Scientist: The target is the ribonuclease VapC from the Terrabacteria group, with this sequence: MTDAQQAPTAFVDASAIVALVDRNDRSHDAAVAAYRGLQEAGYRLFTTNLVLAEVVQLLNDGTGAEVARQFLRDQHLAVYHATEEDEARAVAMVMTSRSTRGLSYTDAVSLVVMEKLGVADAFVVDTTFLAEAN

The starting minibinder is: MEKKLNRFFIAIDEEGNPRLYVNEVSEEEFYSFVKRLGKSPYFKEVAEEALKAYENGDLEEIVIQ

The two are predicted to dock like this:
């Protein structure tokens, strides 16, 4: 029985996680429905340690520190911990990016990790990550 | 010189609707994407409409809903 080893995998960015966690987020209900849809489709969902750090900062700055603490206590996404090699590749990507806004380091790491792991699918709420990937 | 990566994005727009964004991908890769999403009732209809648009040659980059 090896079918579980071939389950589809998707990366989840910070915008999607904030929408899932913060009940007052304008996209909360839609994010929950889409997250449930991905689970129904059999997806394994993951994020990175850098994305977690960004989510905590966003929650602290917007919703509040108690929600950020609750997120850390309760979050159940698989977390990929970026290696020194992943970070070096992300730095190179930032340095060569033509984005006028500048590719963020967190997003660069996410792209490097997706490529390394062979993950093509991403769940996002804000299209900023999509624009940076192109 | 930036290199486009083959990726599938499952996004929520400002109106709360799911949207699917794809870069340039092979027909096999796109068909696989539609099939894996279509296992969910939530995504089934939008995935099927995306496949029909792709097969008709209507989009080079598919943006749905």
């Amino acid at each position: 029985m090896t079918d579980a080893q071939q389950a589809p995998t998707a990366f989840v960015d910070a915008s999607a996680i904030v929408a899932l966690v913060d009940r007052n987020d304008r996209s909360h209900d839609a994010a929950v429905a889409a997250y449930r849809g991905l689970q129904e489709a059999g997806y394994r969902l993951f994020t990175t340690n850098l994305v977690l750090a960004e989510v905590v900062q966003l929650l602290n700055d917007g919703t509040g520190a108690e929600v950020a603490r609750q997120f850390l206590r309760d979050q159940h996404l698989a977390v990929y911990h970026a290696t020194e090699e992943d970070e070096a590749r992300a730095v190179a990507m930032v340095m060569t990016s033509r984005s006028t806004r500048g590719l963020s380091y967190t997003d660069a790491v996410s792209l490097v990790v997706m490529e390394k792991l062979g993950v093509a699918d991403a769940f996002v709420v804000d299209t900023t990550f999509l624009a940076e990937a192109n | 010189m930036e290199k486009k990566l083959n990726r599938f994005f499952i996004a929520i727009d400002e109106e709360g609707n799911p949207r699917l964004y794809v870069n340039e991908v092979s027909e096999e890769e796109f068909y696989s994407f539609v099939k894996r999403l279509g296992k969910s009732p939530y995504f089934k209809e939008v995935a099927e409409e995306a496949l029909k648009a792709y097969e008709n040659g209507d989009l080079e980059e598919i943006v749905i809903q």

Every structure and outcome we discuss is a computational prediction, not a measurement.

Give me a call on the binder swaps P41H/Y42Q: keep, cut, or indifferent?

Colleague: Cut; predicted binding worsens greatly. Binder Y42 lies against A33, A34 and G37 on a target helix, while its loop neighbour P41 only grazes target E40. The mutant cannot be placed reliably. Glutamine may cover those small residues less well than a ring does, but either swap could be responsible. The starting design remains our reference.

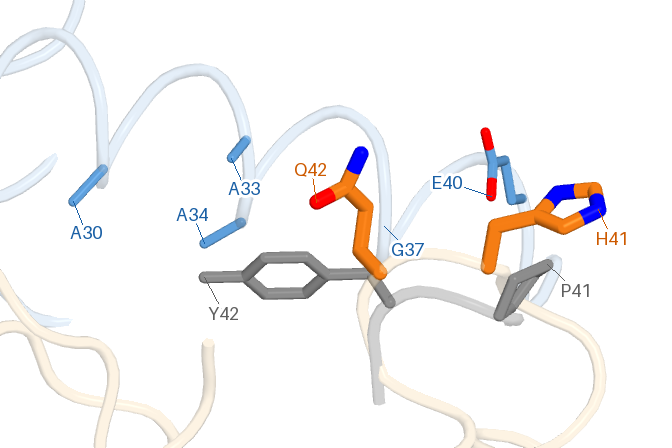
Binder Y42Q and P41H near target A33, A34, G37 and E40, with old side chains gray, new ones orange and target residues blue. Each close-up shows one of several predicted models, with close polar atoms joined by dashes; the text goes by what most predictions agree on, which may be fewer bonds.

Scientist: Label A11S/Y42F as a gain, a loss, or neutral for binding.

Colleague: A predicted gain, and the new reference. In the binder's first strand, A11 hardly reaches target V124, whereas S11 rests against it and hydrogen-bonds to its backbone. Binder F42 keeps a ring on target A33 and A34 but leaves G37. Elsewhere, binder I10 picks up target L38, binder I12 picks up target A31, and binder E14 loses a backbone hydrogen bond with target R26. The serine's bond and snugger packing may both help.

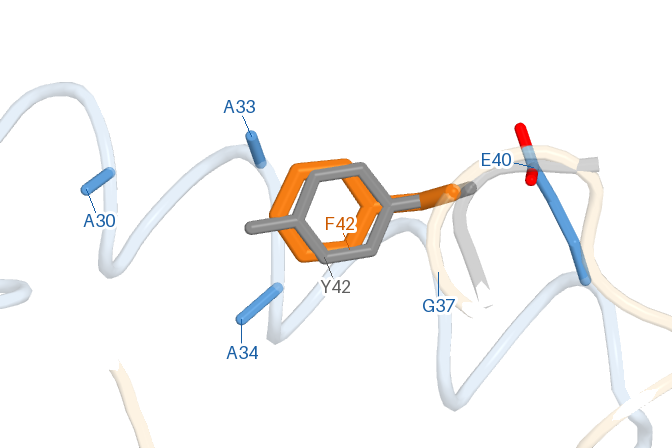
Binder Y42F beside target A30, A33, A34, G37 and E40.

Scientist: Could I64V boost the binder's affinity?

Colleague: No, predicted binding stays about level, so the reference stands. Neither isoleucine nor valine makes a lasting target contact from this loop near the binder's end, which may be why trimming a carbon matters little.

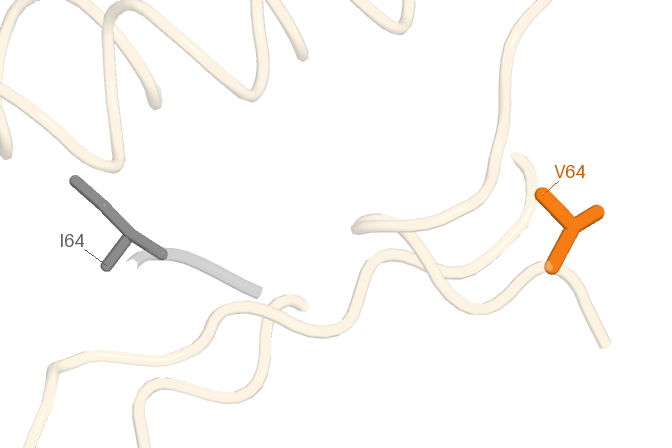
Binder I64V, with the old binder laid onto the new pose and no target residue close enough to draw.

Scientist: Keep, cut, or indifferent on E14D/F43A?

Colleague: Cut; modelled binding falls sharply, and no dependable pose emerges. Binder F43, in the second helix, covers target A34, G37 and L38, while the binder's loop residue E14 has no stable contact in the reference. Losing the large hydrophobic ring is the likelier cause, though the pair doesn't isolate it.

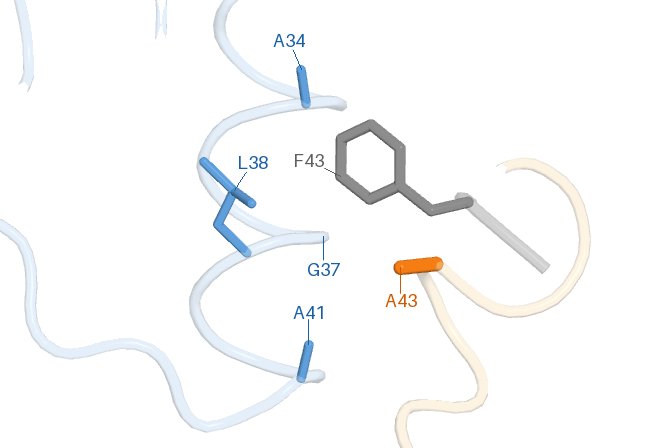
Binder F43A, laid onto the earlier design's pose, by target A34, G37, L38 and A41.

Scientist: Is N23Q a gain, a loss, or neutral?

Colleague: Neutral in the predictions, so it isn't adopted here. From the binder's second strand, both asparagine and glutamine hydrogen-bond to target N134. The longer amide appears to do the same job.

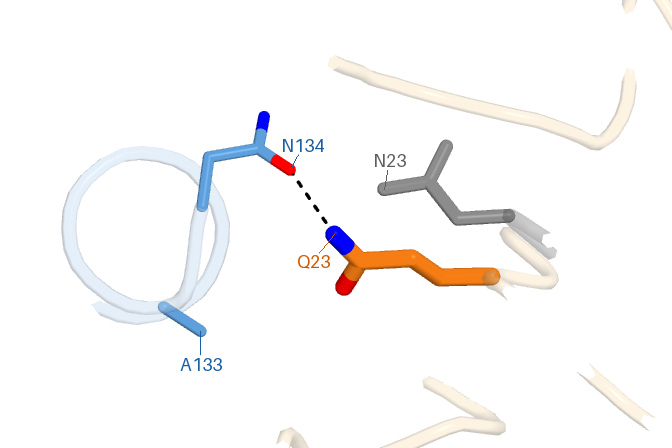
Binder N23Q next to target A133 and N134.

Scientist: Could Y21L/R36K/F43T strengthen binding?

Colleague: No, it is predicted to weaken it severely. In the reference, binder Y21 leans on target L130, and binder F43 on the target helix. R36, in the binder's first helix, touches target P8, rests on and hydrogen-bonds to target Y43, and forms a salt bridge with target D121. The mutant has no trustworthy pose. Lysine keeps the charge, but the guanidinium group and both rings are gone, and any of them could matter.

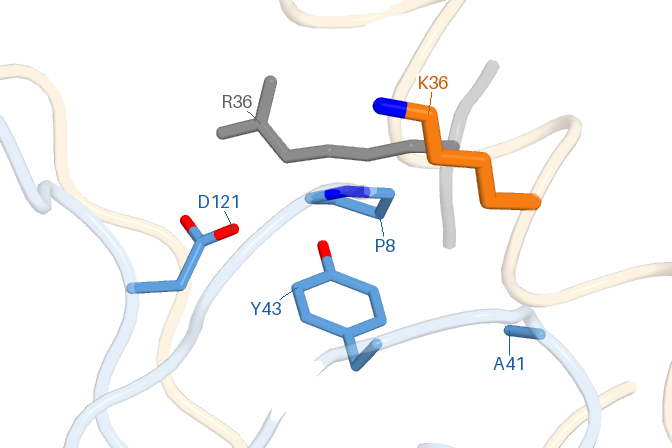
Binder R36K among target P8, A41, Y43 and D121.

Scientist: What's your call on F8K/R36H/P41N?

Colleague: Cut; computed binding is far worse. Binder K8 preserves F8's backbone hydrogen bonds to target A120 and A122 and adds a salt bridge to target D121, but stops packing against A120. Binder H36 retains only target P8, giving up Y43 and D121. Binder N41, like the proline, merely brushes target E40. The pose shifts, breaking the hydrogen bonds from binder S11 and N23. The new salt bridge seems unable to offset those losses.

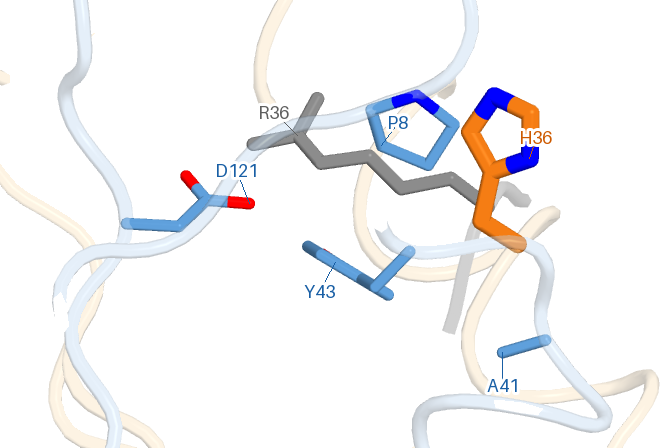
Binder R36H with target P8, A41, Y43 and D121.

Scientist: How would you label F43L: gain, loss, or neutral?

Colleague: A large predicted loss, this time from a single swap. Binder F43 spans target A34, G37 and L38, and with leucine there the binder finds no convincing placement. Being hydrophobic is apparently not enough. Glycine and alanine leave a shallow patch on a helix, which a broad, flat ring probably covers better than a branched chain.

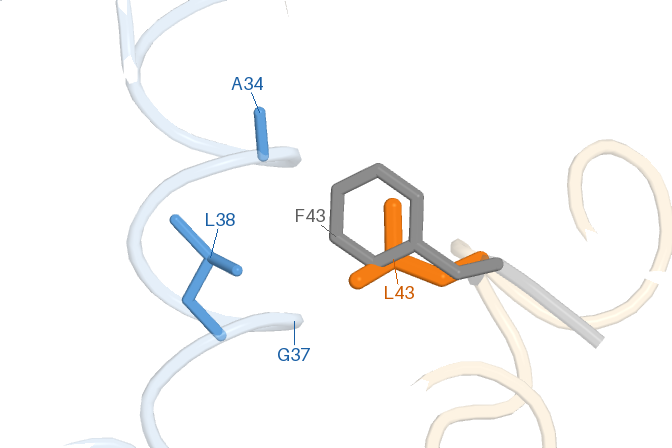
Binder F43L facing target A34, G37 and L38.

Scientist: Could E60D tighten binding?

Colleague: No, binding is expected to stay level, and the reference is unchanged. This binder loop position keeps its negative charge and has no persistent target contact with either side chain.

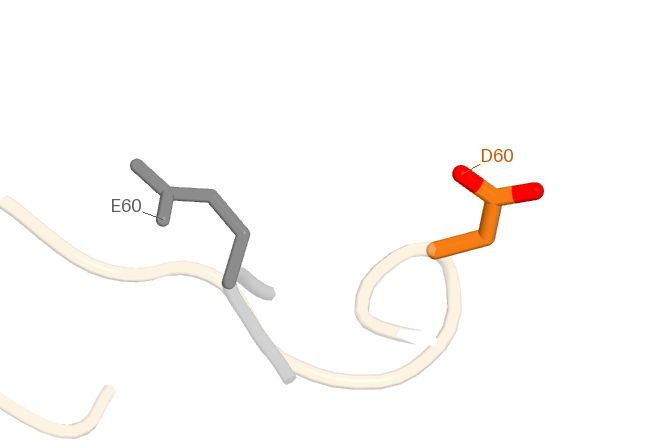
Binder E60D, with the old binder laid onto the new pose and no target residue near enough to show.

Scientist: Give me a call on N23L.

Colleague: Indifferent; predicted binding is flat, so we leave it out. Binder L23 trades the hydrogen bond to target N134 for packing against the same residue, and binder E14 gains a salt bridge with target R26. That hydrogen bond looks replaceable.

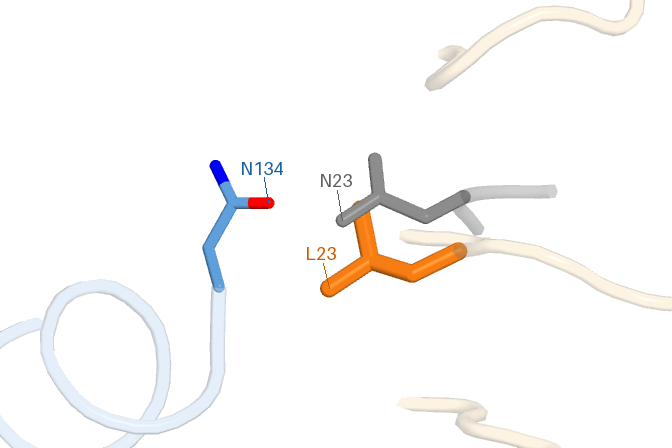
Binder N23L alongside target N134.

Scientist: Gain, loss, or neutral for N6G/I12V?

Colleague: Neutral, as modelled, and neither is carried forward. Binder I12, in the first strand, reaches target A30, A31 and V125, while the shorter valine reaches only A30. In the binder's loop, N6 has no regular contact and G6 just skims target A120. Binder S11 also gains a hydrogen bond to the backbone of target V125, which might compensate for the lost packing.

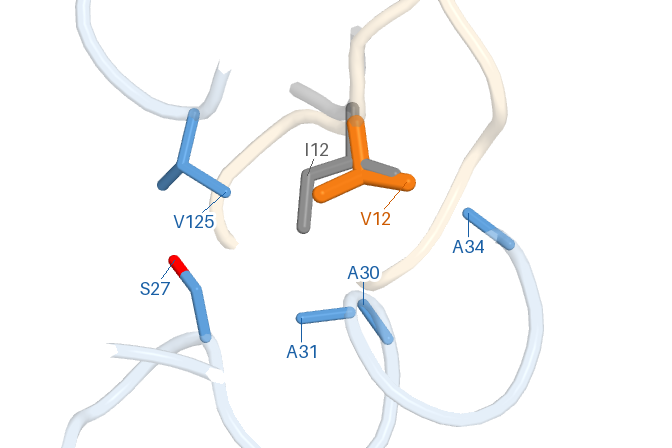
Binder I12V amid target S27, A30, A31, A34 and V125.

Scientist: Could N23Q/A50L/D58E boost affinity?

Colleague: Yes, predicted binding improves, and this mutant becomes the reference. Binder Q23 keeps the hydrogen bond to target N134. Binder positions 50, in the second helix, and 58, in a loop, have no lasting target contact before or after. Binder I10 gains target Y43, while binder K39 and S40 lose their packing against target A41. N23Q alone was neutral, which points to the other swaps or the combination, but the contacts don't clearly explain the gain.

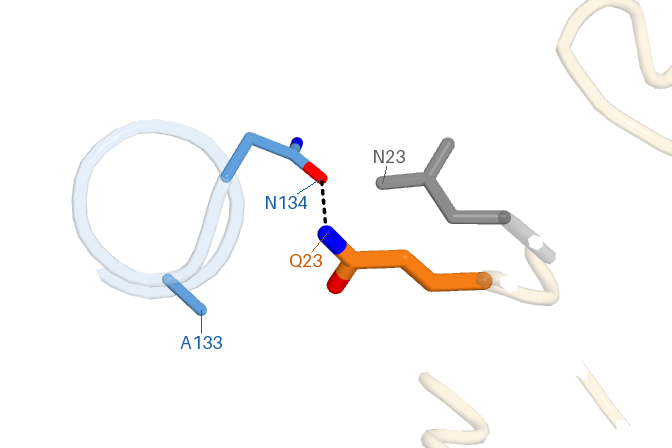
Binder N23Q near target A133 and N134.

Scientist: Keep, cut, or indifferent on Y21E/L37F/F42M?

Colleague: Cut; predicted binding drops steeply, with no reliable pose. In the reference, binder Y21 meets target L130, binder L37 in the first helix meets target Y43, and binder F42 meets target A33 and A34. A charge beside leucine, extra bulk against tyrosine and a missing ring are all plausible causes, and we can't separate them.

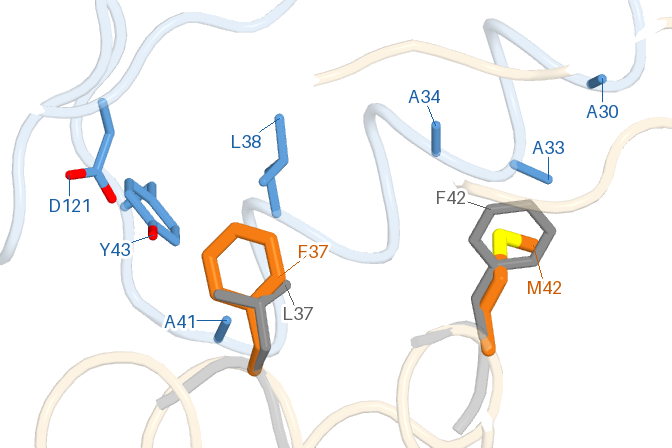
Binder L37F and F42M, laid onto the earlier design's pose, near target A33, A34, L38 and Y43.

Scientist: Label F8H/I10V for me.

Colleague: A heavy loss in computed binding. Both strand positions keep their backbone hydrogen bonds, to target A120, A122 and V124. Binder H8 adds a hydrogen bond to target D121 but no longer packs against A120, and binder V10 keeps target L38 but loses Y43. This suggests that pairing the backbones needs support from hydrophobic side chains, though neither swap can be blamed alone.

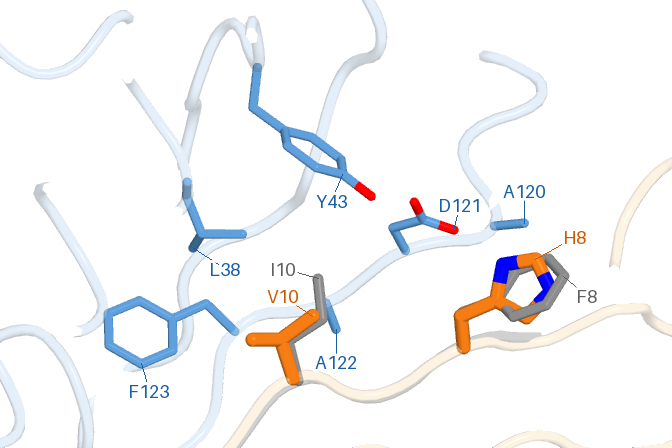
Binder I10V and F8H with target L38, Y43, A120, D121 and A122.

Scientist: Could F8K/I12H/K39I improve the hold on the target?

Colleague: No, the predicted hold is far weaker, and the mutant's placement is uncertain. In the reference, binder F8 lies on target A120 and D121, and binder I12 sits among target A30, A31 and V125. Binder K39, in the first helix, scarcely meets target E40 and A41. Making the two hydrophobic strand residues polar is my suspected cause.

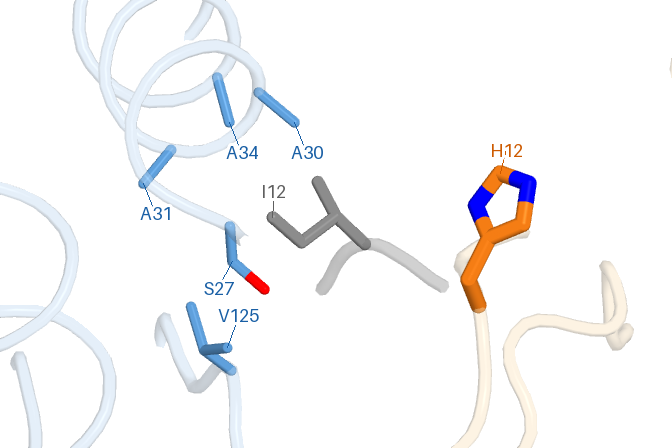
Binder I12H, laid onto the earlier design's pose, by target A30, A31 and V125.

Scientist: Your call on R7Y?

Colleague: Cut; modelled binding worsens. Binder R7, in the first strand, hydrogen-bonds to the backbone of target A133. Tyrosine replaces that bond with packing against target L111, M114 and A133. Arginine may suit an exposed carbonyl at a helix end better than a ring does, even one that touches more of the target.

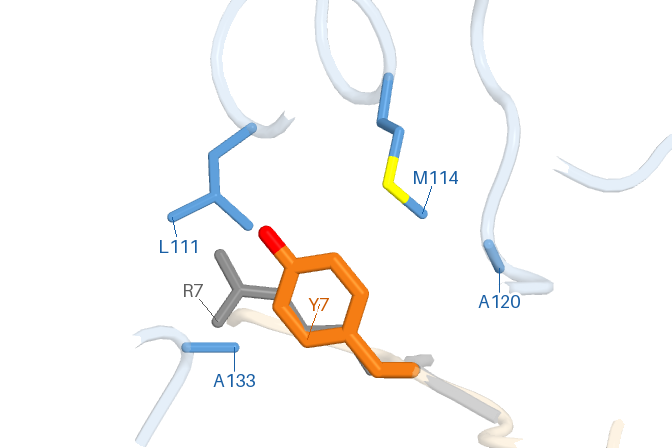
Binder R7Y among target L111, M114, A120 and A133.

Scientist: Is P41D a gain, a loss, or neutral?

Colleague: A predicted gain, so it joins the reference. Proline and aspartate both only graze target E40 from this binder loop, and binder S40 actually loses its hydrogen bond to that glutamate. The contacts don't account for the improvement. An effect on the loop's shape is possible, but that is a guess.

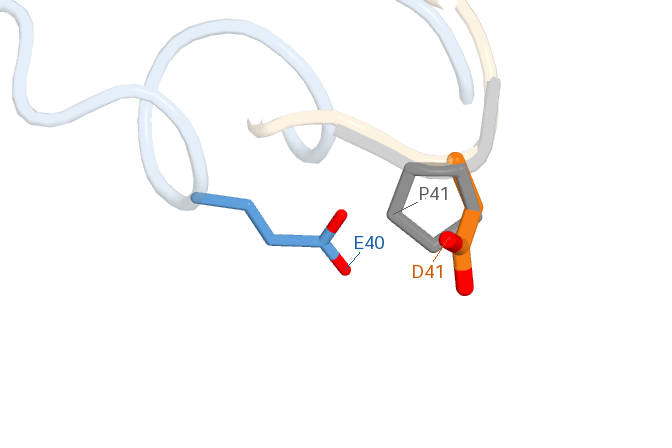
Binder P41D beside target E40.

Scientist: Could I12V/E29Q raise affinity?

Colleague: No, it is expected to lower it, so the reference stays. Binder V12 again keeps target A30 and loses A31 and V125. Position 29, in the binder's first helix, makes no stable contact either way. Lost packing may contribute, but I12V was tolerated alongside N6G in an earlier reference, so the background or E29Q could matter too.

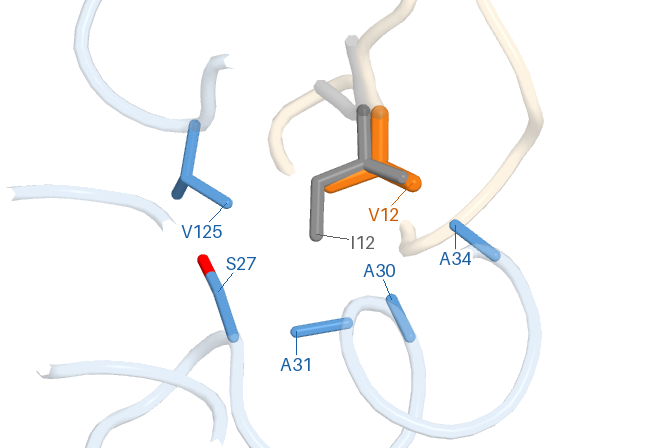
Binder I12V with target S27, A30, A31, A34 and V125.

Scientist: Which design comes out best overall?

Colleague: The one carrying A11S/N23Q/P41D/Y42F/A50L/D58E. It is predicted to bind far better than the start, with a confidently modelled interface. Its sequence is: MEKKLNRFFISIDEEGNPRLYVQEVSEEEFYSFVKRLGKSDFFKEVAEELLKAYENGELEEIVIQ

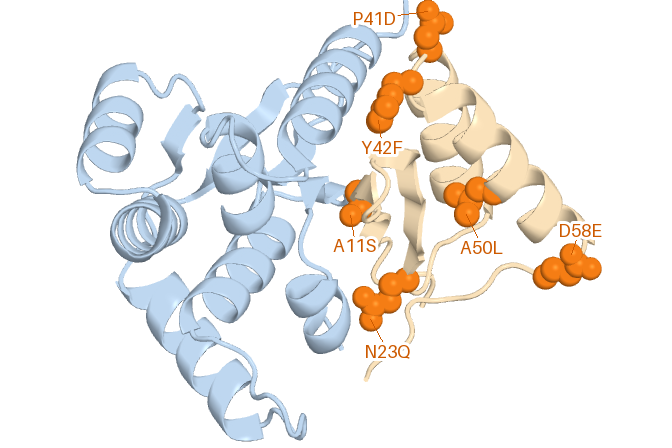
The whole final complex, with the target pale blue, the binder pale orange and side chains that differ from the start as orange spheres.

Scientist: What does this target want from a binder?

Colleague: The predictions favor a binder strand that pairs with the backbone of target A120, A122 and V124 and carries substantial hydrophobic side chains. Binder F8 covers target A120 and D121, binder F9 meets target F129 and L130, binder I10 reaches target L38 and Y43, and binder I12 sits by target A30, A31 and V125. Among them, binder S11 supplies a small hydrogen-bonding group.

They also favor aromatic rings against the target helix from A33 to L38, most clearly binder F43, with F42 beside it. The best design keeps binder R7 on the backbone of target A133, binder R36 on target Y43 and D121, binder L37 on target Y43, and binder Y21 on target L130, though of these only R7 was swapped alone. Binder position 41 does better with aspartate than proline, while position 23 accepts an amide or leucine, and 60 and 64 tolerate conservative swaps.

The predictions argue against shrinking binder F43 or putting tyrosine in place of R7. With less certainty, since those swaps came in groups, they also disfavor replacing binder R36 or trading the strand's hydrophobic packing for polar side chains, even ones that add a hydrogen bond or salt bridge.